# Antibody substitutions against a DUF971 family protein

The target is a DUF971 family protein: MTPLSIEHDADAAHMIIYWPDALMQRLDTGLLRRSCRCADCASRARAGQVPSSGAGLRLMRIVPVGSYGVQLVFSDGHERGIYPWPYLRGL

The starting antibody Fv, numbered sequentially along each chain: VH: QVQLVQSGAEVKKPGSSVKVSCKASGYSQPIPFDSWVRQAPGQGLEYLGYIVPSKDYINYNDKFKGRVTITADKSTSTAYMELSSLRSEDTAVYYCARLEFPRTGKETMVWGQGTMVTVSS VL: DVVMTQSPLSLPVTLGQPASISCRSSQSLVVNPGDSMLYWFQQRPGQSPRRLIYKASNRASGVPDRFSGSGSGTDFTLKISRVEAEDVGVYYCMQMRQLPFTFGQGTKLEIK

Modelled complex:
Amino acid sequence: MTPLSIEHDADAAHMIIYWPDALMQRLDTGLLRRSCRCADCASRARAGQVPSSGAGLRLMRIVPVGSYGVQLVFSDGHERGIYPWPYLRGL
Amino acid sequence: QVQLVQSGAEVKKPGSSVKVSCKASGYSQPIPFDSWVRQAPGQGLEYLGYIVPSKDYINYNDKFKGRVTITADKSTSTAYMELSSLRSEDTAVYYCARLEFPRTGKETMVWGQGTMVTVSS
Amino acid sequence: DVVMTQSPLSLPVTLGQPASISCRSSQSLVVNPGDSMLYWFQQRPGQSPRRLIYKASNRASGVPDRFSGSGSGTDFTLKISRVEAEDVGVYYCMQMRQLPFTFGQGTKLEIK
Repeated sequence: MTPLSIEHDADAAHMIIYWPDALMQRLDTGLLRRSCRCADCASRARAGQVPSSGAGLRLMRIVPVGSYGVQLVFSDGHERGIYPWPYLRGL
Repeated sequence: QVQLVQSGAEVKKPGSSVKVSCKASGYSQPIPFDSWVRQAPGQGLEYLGYIVPSKDYINYNDKFKGRVTITADKSTSTAYMELSSLRSEDTAVYYCARLEFPRTGKETMVWGQGTMVTVSS
Repeated sequence: DVVMTQSPLSLPVTLGQPASISCRSSQSLVVNPGDSMLYWFQQRPGQSPRRLIYKASNRASGVPDRFSGSGSGTDFTLKISRVEAEDVGVYYCMQMRQLPFTFGQGTKLEIK
């Protein structure tokens, strides 16, 4: 299922997804950051490092990745995470 | 606050078509869902489908997919529902309803006043 | 389609007494992280439906606090703590978990 629209609310620190089945999903930016599955984040998790709380973190950009999902760019400079639509829907 | 005003009552013959309009006025959110629901006399509510005008996305209840056409005119903020090949059992009040999701996350829903469609010979 | 079953279908109530309406779905209405896509509507005689409750337990704007919704998954309840004369009408539950959206049969609330 592909979203109808995706927005970010930098003031409220959320990503907002409008789904075709009339579901509006609000995802906290901190949750999104902790949910990153890029190679670096996976490596840190395997080393037993505790994910950042994401306090004060802002979502700077949402970049489409083909028809599969989005790349998210965070205010801490992290931008390597790709978030497929099914993954986002399950959060 | 959004208000929905529907077109007036209609009397139709079997086999004809009817097109009901639903004009929205007032404040509107970016991604409204404009639904159509009907209610036969003395009966419950039945979902027909919806349109998301800003995205040209439409969903139909398969029960009506061959006979119902839902459209929108964004320039006039008006949604339309057309039902073809009318039968006596299509006699009902037809409602439009708008579902919106403000950024606060507190969703809103408003209903039109209803349009009585009577199908008789 | 998801079948929505309301009970009772007719509910005579004495003014000032509580009322309770049950709604059961044939499938779970849960979405992540735990919301249930269940809605309650009131239709007063001669009027359009009005939404009372969204996502099982959230009161819509302008709805008196004597109305409350509860339940999760497949079993849901609408409660009116003290019935008033203006509460006369038909109450519907609706699911928005799965297309097509479906309604219960309705519960007609009457004053004894």

Nothing here is measured; every structure and every effect on binding is a computed prediction.

## Trial 1

Q: Should the heavy-chain P102K variant bind the target worse than the starting design, our baseline?

A: No, it is predicted to bind far better, and it becomes the baseline. The CDR-H3 proline makes no steady contact, and lysine only grazes target M24, while light-chain N32 gains packing on target L91. So little new contact suggests an indirect effect, perhaps because removing proline lets the loop settle differently.

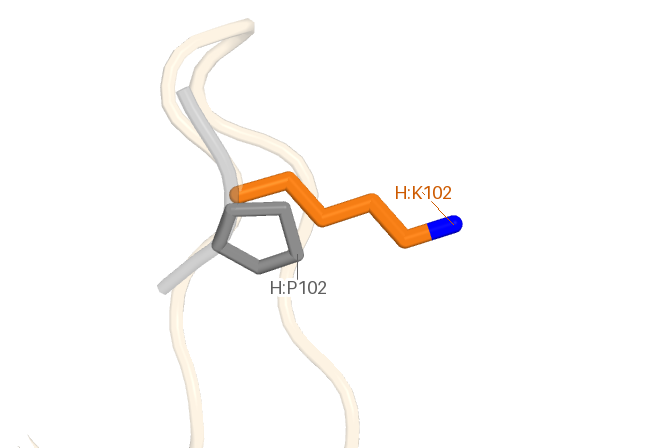
Heavy-chain P102K, old side chain gray and new orange, with no target residue (blue in close-ups) near enough to draw. In every panel, a dashed line is a polar contact in that particular model; the discussion ignores those that don't recur across predictions.

## Trial 2

Q: Do heavy-chain K55S and G105Q strengthen or weaken the complex?

A: They greatly weaken the predicted complex, so the baseline stays. Heavy-chain K55 ordinarily rests against target L4, and heavy-chain G105 skims target M24 and R26. The variant cannot be placed reliably. Serine may be too short or glutamine too bulky, but neither is tested alone.

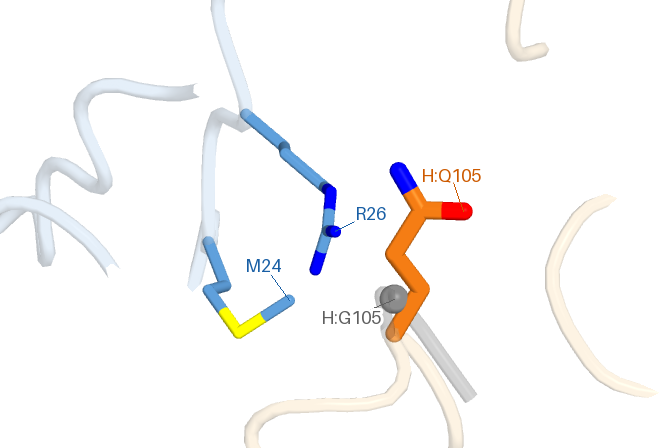
Heavy-chain G105Q with target M24 and R26.

## Trial 3

Q: Are light-chain G34S and L99R expected to enhance or reduce affinity?

A: They are expected to enhance it, and both join the baseline. Light-chain position 34 makes no lasting contact either way. In CDR-L3, arginine packs against target D21 as leucine does, but its positive charge plausibly suits that acidic neighbour better.

Heavy-chain F101 gains packing on target A22, heavy-chain R103 hydrogen-bonds to the target H8 backbone, and light-chain V31 meets target R89. In exchange, light-chain N32 loses its bond to the target G90 backbone, and light-chain F101 leaves target A22.

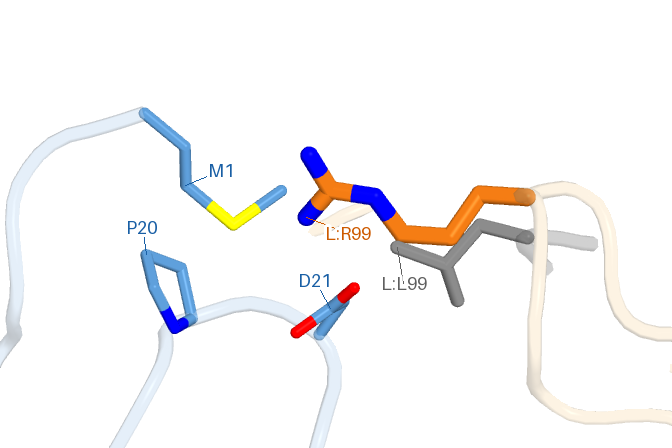
Light-chain L99R with target M1, P20 and D21.

## Trial 4

Q: Should heavy-chain Y57H with light-chain R99L bind worse than the baseline?

A: Yes, predicted binding is worse, and neither is kept. Histidine preserves tyrosine's packing on target L4 and P20 and adds a hydrogen bond to the P20 backbone. Packing also grows elsewhere, but leucine only brushes target D21. Losing the arginine may outweigh those gains.

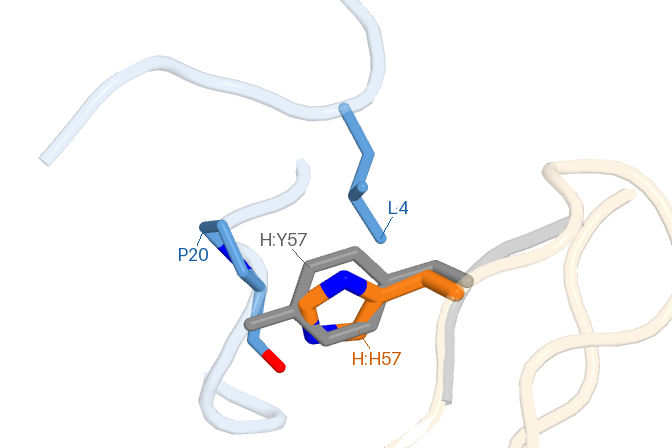
Heavy-chain Y57H with target L4 and P20.

## Trial 5

Q: Does combining heavy-chain R103Q and light-chain M37K strengthen or weaken the complex?

A: It sharply weakens the modelled complex, and the baseline stands. Heavy-chain R103 forms a salt bridge with target E7, packs against I16 and hydrogen-bonds with H8 and R26. Light-chain M37 covers target L23. The variant has no dependable pose, but glutamine cannot form that salt bridge, and lysine would bring charge to a nonpolar contact.

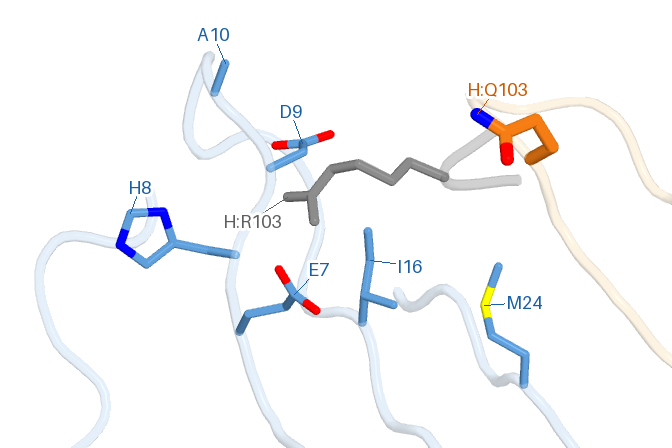
Heavy-chain R103Q, overlaid on the baseline pose, with target residues including E7, H8 and I16.

## Trial 6

Q: Is heavy-chain T104D expected to raise or lower affinity?

A: It is expected to do neither, so threonine stays. Both residues only graze target R26. An acid near arginine looks attractive, but the contact seems too marginal to matter.

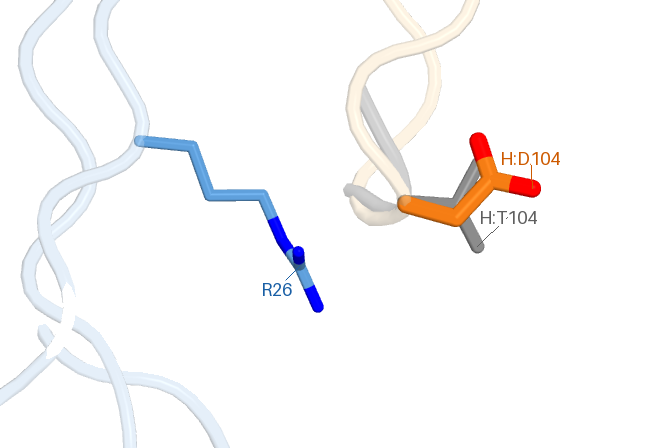
Heavy-chain T104D with target R26.

## Trial 7

Q: Would heavy-chain Y50L with light-chain K55N bind less well than the baseline?

A: Yes, far less well by prediction, and both are dropped. Heavy-chain Y50 hydrogen-bonds to the backbone of target P20, and light-chain K55 to that of target M24. No reliable placement emerges for the variant. Leucine lacks the hydroxyl and asparagine lacks lysine's reach, so both bonds are probably at risk.

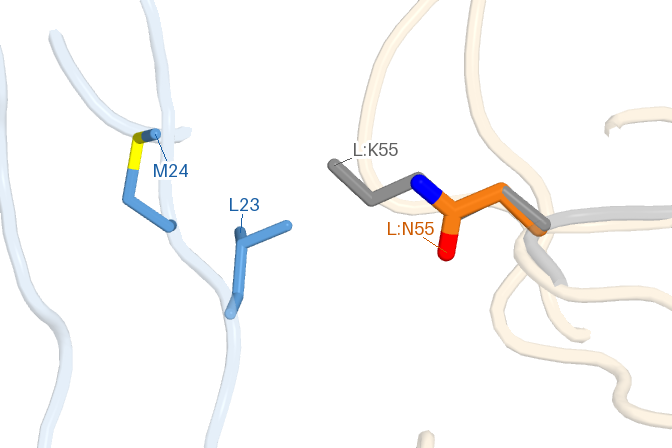
Light-chain K55N, overlaid on the baseline pose, with target L23 and M24.

## Trial 8

Q: Do light-chain N32S and R99K make the complex stronger or weaker?

A: Weaker, as computed, so the baseline holds. The asparagine lies against target G90 and L91, whereas the smaller serine scarcely reaches L91. Lysine retains the positive charge and packing at target D21, but light-chain K55 loses its bond to target M24. These losses may outweigh new packing between heavy-chain F101 and target L23.

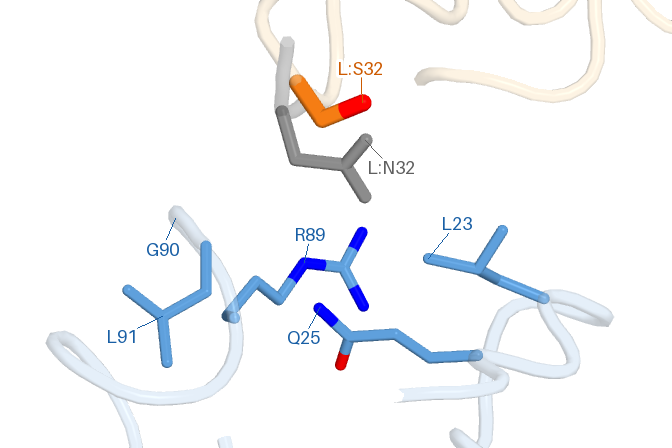
Light-chain N32S with target L23, Q25, R89, G90 and L91.

## Trial 9

Q: Should we expect light-chain M37Q and R99L to enhance or reduce affinity?

A: We expect a large reduction, and neither carries forward. Methionine's packing on target L23 gives way to glancing contacts with A22 and L23, and light-chain V31 and N32 lose their packing on target R89 through L91. Leucine still meets target D21, without a complementary charge. The drop exceeds that in trial 4, which shares R99L, hinting that polar glutamine contributes.

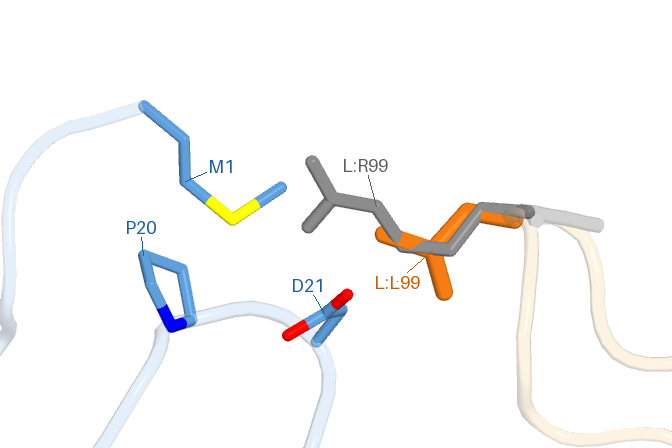
Light-chain R99L with target M1, P20 and D21.

## Trial 10

Q: Should heavy-chain Y57L with light-chain A56V bind worse than the baseline?

A: No, it is predicted to bind better, and both enter the baseline. Leucine keeps the packing on target L4 and P20, suggesting that this nonpolar patch needs no aromatic ring here. Light-chain position 56 has no stable contact before or after.

Heavy-chain F33 gains packing on target P20, while heavy-chain K55 and light-chain N32 gain hydrogen bonds to the target backbone at L4 and R89, respectively. Either substitution could be helping its neighbours settle.

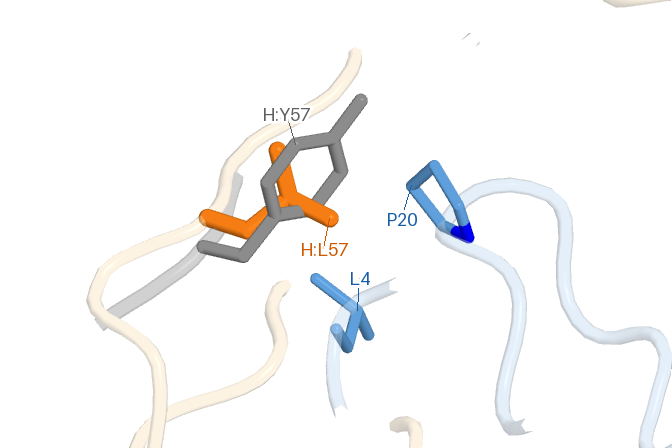
Heavy-chain Y57L with target L4 and P20.

## Trial 11

Q: Do light-chain P33M and K55F strengthen or weaken the complex?

A: They weaken the predicted complex greatly, leaving the baseline unchanged. The proline lightly touches target G90 and L91, and the lysine bonds to the target M24 backbone. The variant's pose is uncertain, but phenylalanine's side chain cannot donate that hydrogen bond, and replacing proline may reshape CDR-L1.

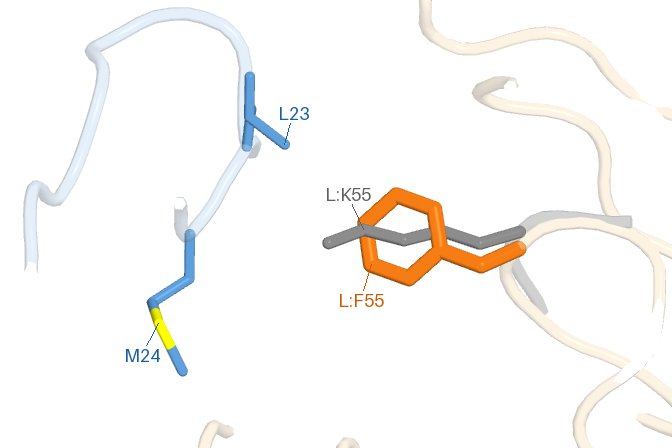
Light-chain K55F, overlaid on the baseline pose, with target L23 and M24.

## Trial 12

Q: Is heavy-chain F101T with light-chain F101Y expected to be affinity-enhancing or affinity-reducing?

A: It is expected to be strongly reducing, and the pair is discarded. The heavy-chain phenylalanine spans target Y18, A22 and M24, while threonine retains only M24. The light-chain tyrosine turns a faint contact with target D21 into a hydrogen bond to its backbone, but light-chain R99 loses its packing there. The new bond apparently cannot repay the lost packing.

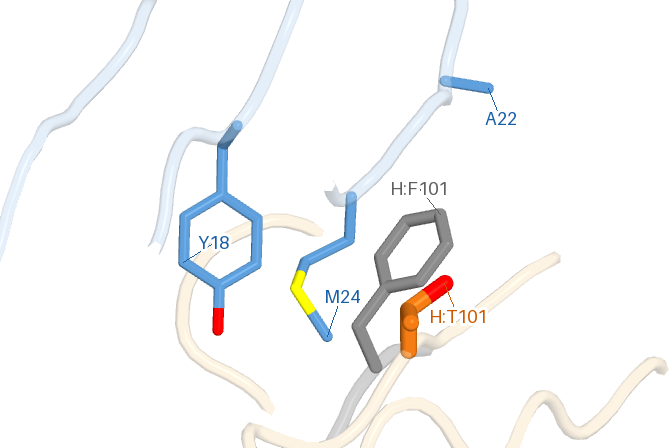
Heavy-chain F101T with target Y18, A22 and M24.

## Trial 13

Q: Would heavy-chain L57I and L99F leave binding worse than the baseline's?

A: Yes, far worse in the prediction, so both leucines stay. Heavy-chain L57 sits against target L4 and P20, and heavy-chain L99 just reaches target A22. Isoleucine's different branching or phenylalanine's bulk might disturb the fit, but without a trustworthy pose the contacts cannot tell us.

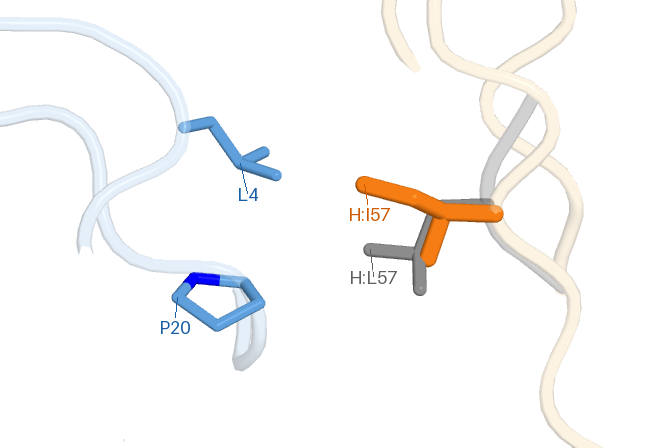
Heavy-chain L57I, overlaid on the baseline pose, with target L4 and P20.

## Trial 14

Q: Does pairing heavy-chain T104D with light-chain N32T strengthen or weaken the complex?

A: It weakens the modelled complex, and neither is retained. Aspartate again only skims target R26. Light-chain N32 bonds to the target R89 backbone and packs against G90 and L91, whereas threonine makes only faint contacts. Light-chain P33 gains packing on target G90, but light-chain V31 loses target R89. Since T104D alone is neutral on an earlier baseline, N32T is the likelier cause.

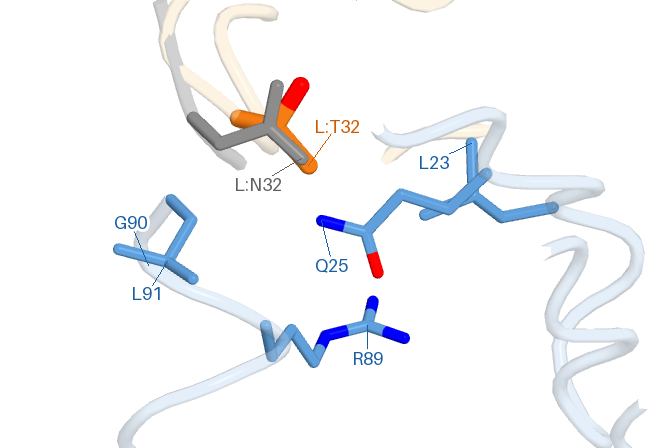
Light-chain N32T with target L23, Q25, R89, G90 and L91.

## Trial 15

Q: Are light-chain M96V and R99Y expected to raise or lower affinity?

A: They are expected to lower it, so the baseline remains. Valine, like methionine, only brushes target D21 and A22, while tyrosine loses arginine's packing on D21. That loss is a plausible cause, though the pair is not separated.

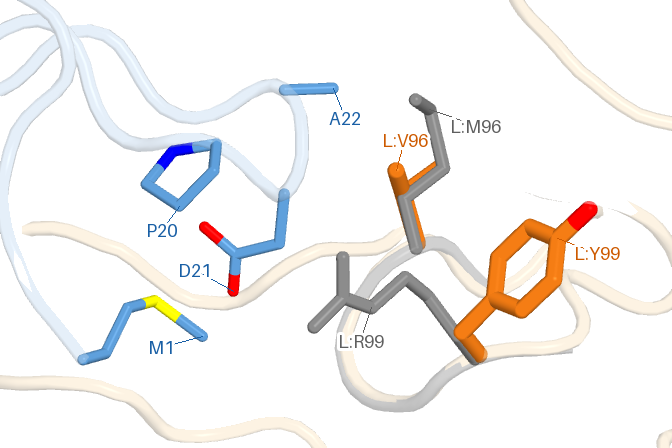
Light-chain R99Y and M96V with target M1, P20, D21 and A22.

## The resulting design and its lessons

The best design comes from trial 10: VH: QVQLVQSGAEVKKPGSSVKVSCKASGYSQPIPFDSWVRQAPGQGLEYLGYIVPSKDLINYNDKFKGRVTITADKSTSTAYMELSSLRSEDTAVYYCARLEFKRTGKETMVWGQGTMVTVSS VL: DVVMTQSPLSLPVTLGQPASISCRSSQSLVVNPSDSMLYWFQQRPGQSPRRLIYKVSNRASGVPDRFSGSGSGTDFTLKISRVEAEDVGVYYCMQMRQRPFTFGQGTKLEIK

It carries heavy-chain Y57L and P102K and light-chain G34S, A56V and L99R. It is predicted to bind far better than the start, through a confidently modelled interface.

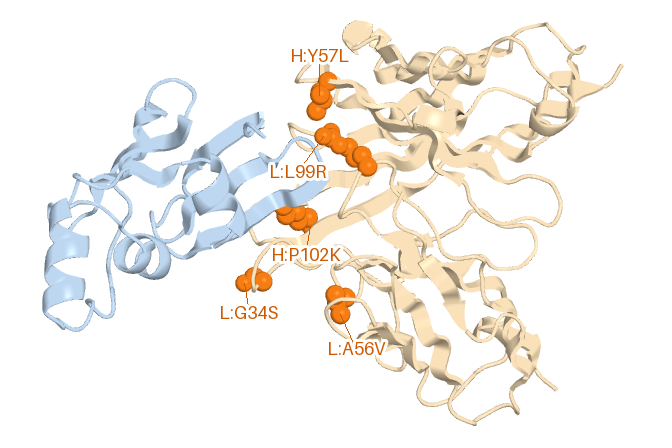
The final complex, target pale blue and binder pale orange, with side chains that differ from the start as orange spheres.

Most substitutions come in pairs, so individual preferences are inferences. The predictions favor nonpolar packing: heavy-chain F33, V52 and L57 around target L4 and P20, heavy-chain I31 and the large F101 ring at target Y18, and light-chain M37 on target L23.

They also favor side chains that can hydrogen-bond to the target backbone, namely heavy-chain Y50 and K55 and light-chain N32 and K55. Arginine appears to suit the target's acids, with heavy-chain R103 at target E7 and light-chain R99 at target D21. Lysine is preferred to proline at heavy-chain 102, despite little direct contact.

The predictions argue against shrinking the CDR-H3 aromatic, making light-chain 37 polar, removing those arginines, or shortening the side chains that reach the target's backbone.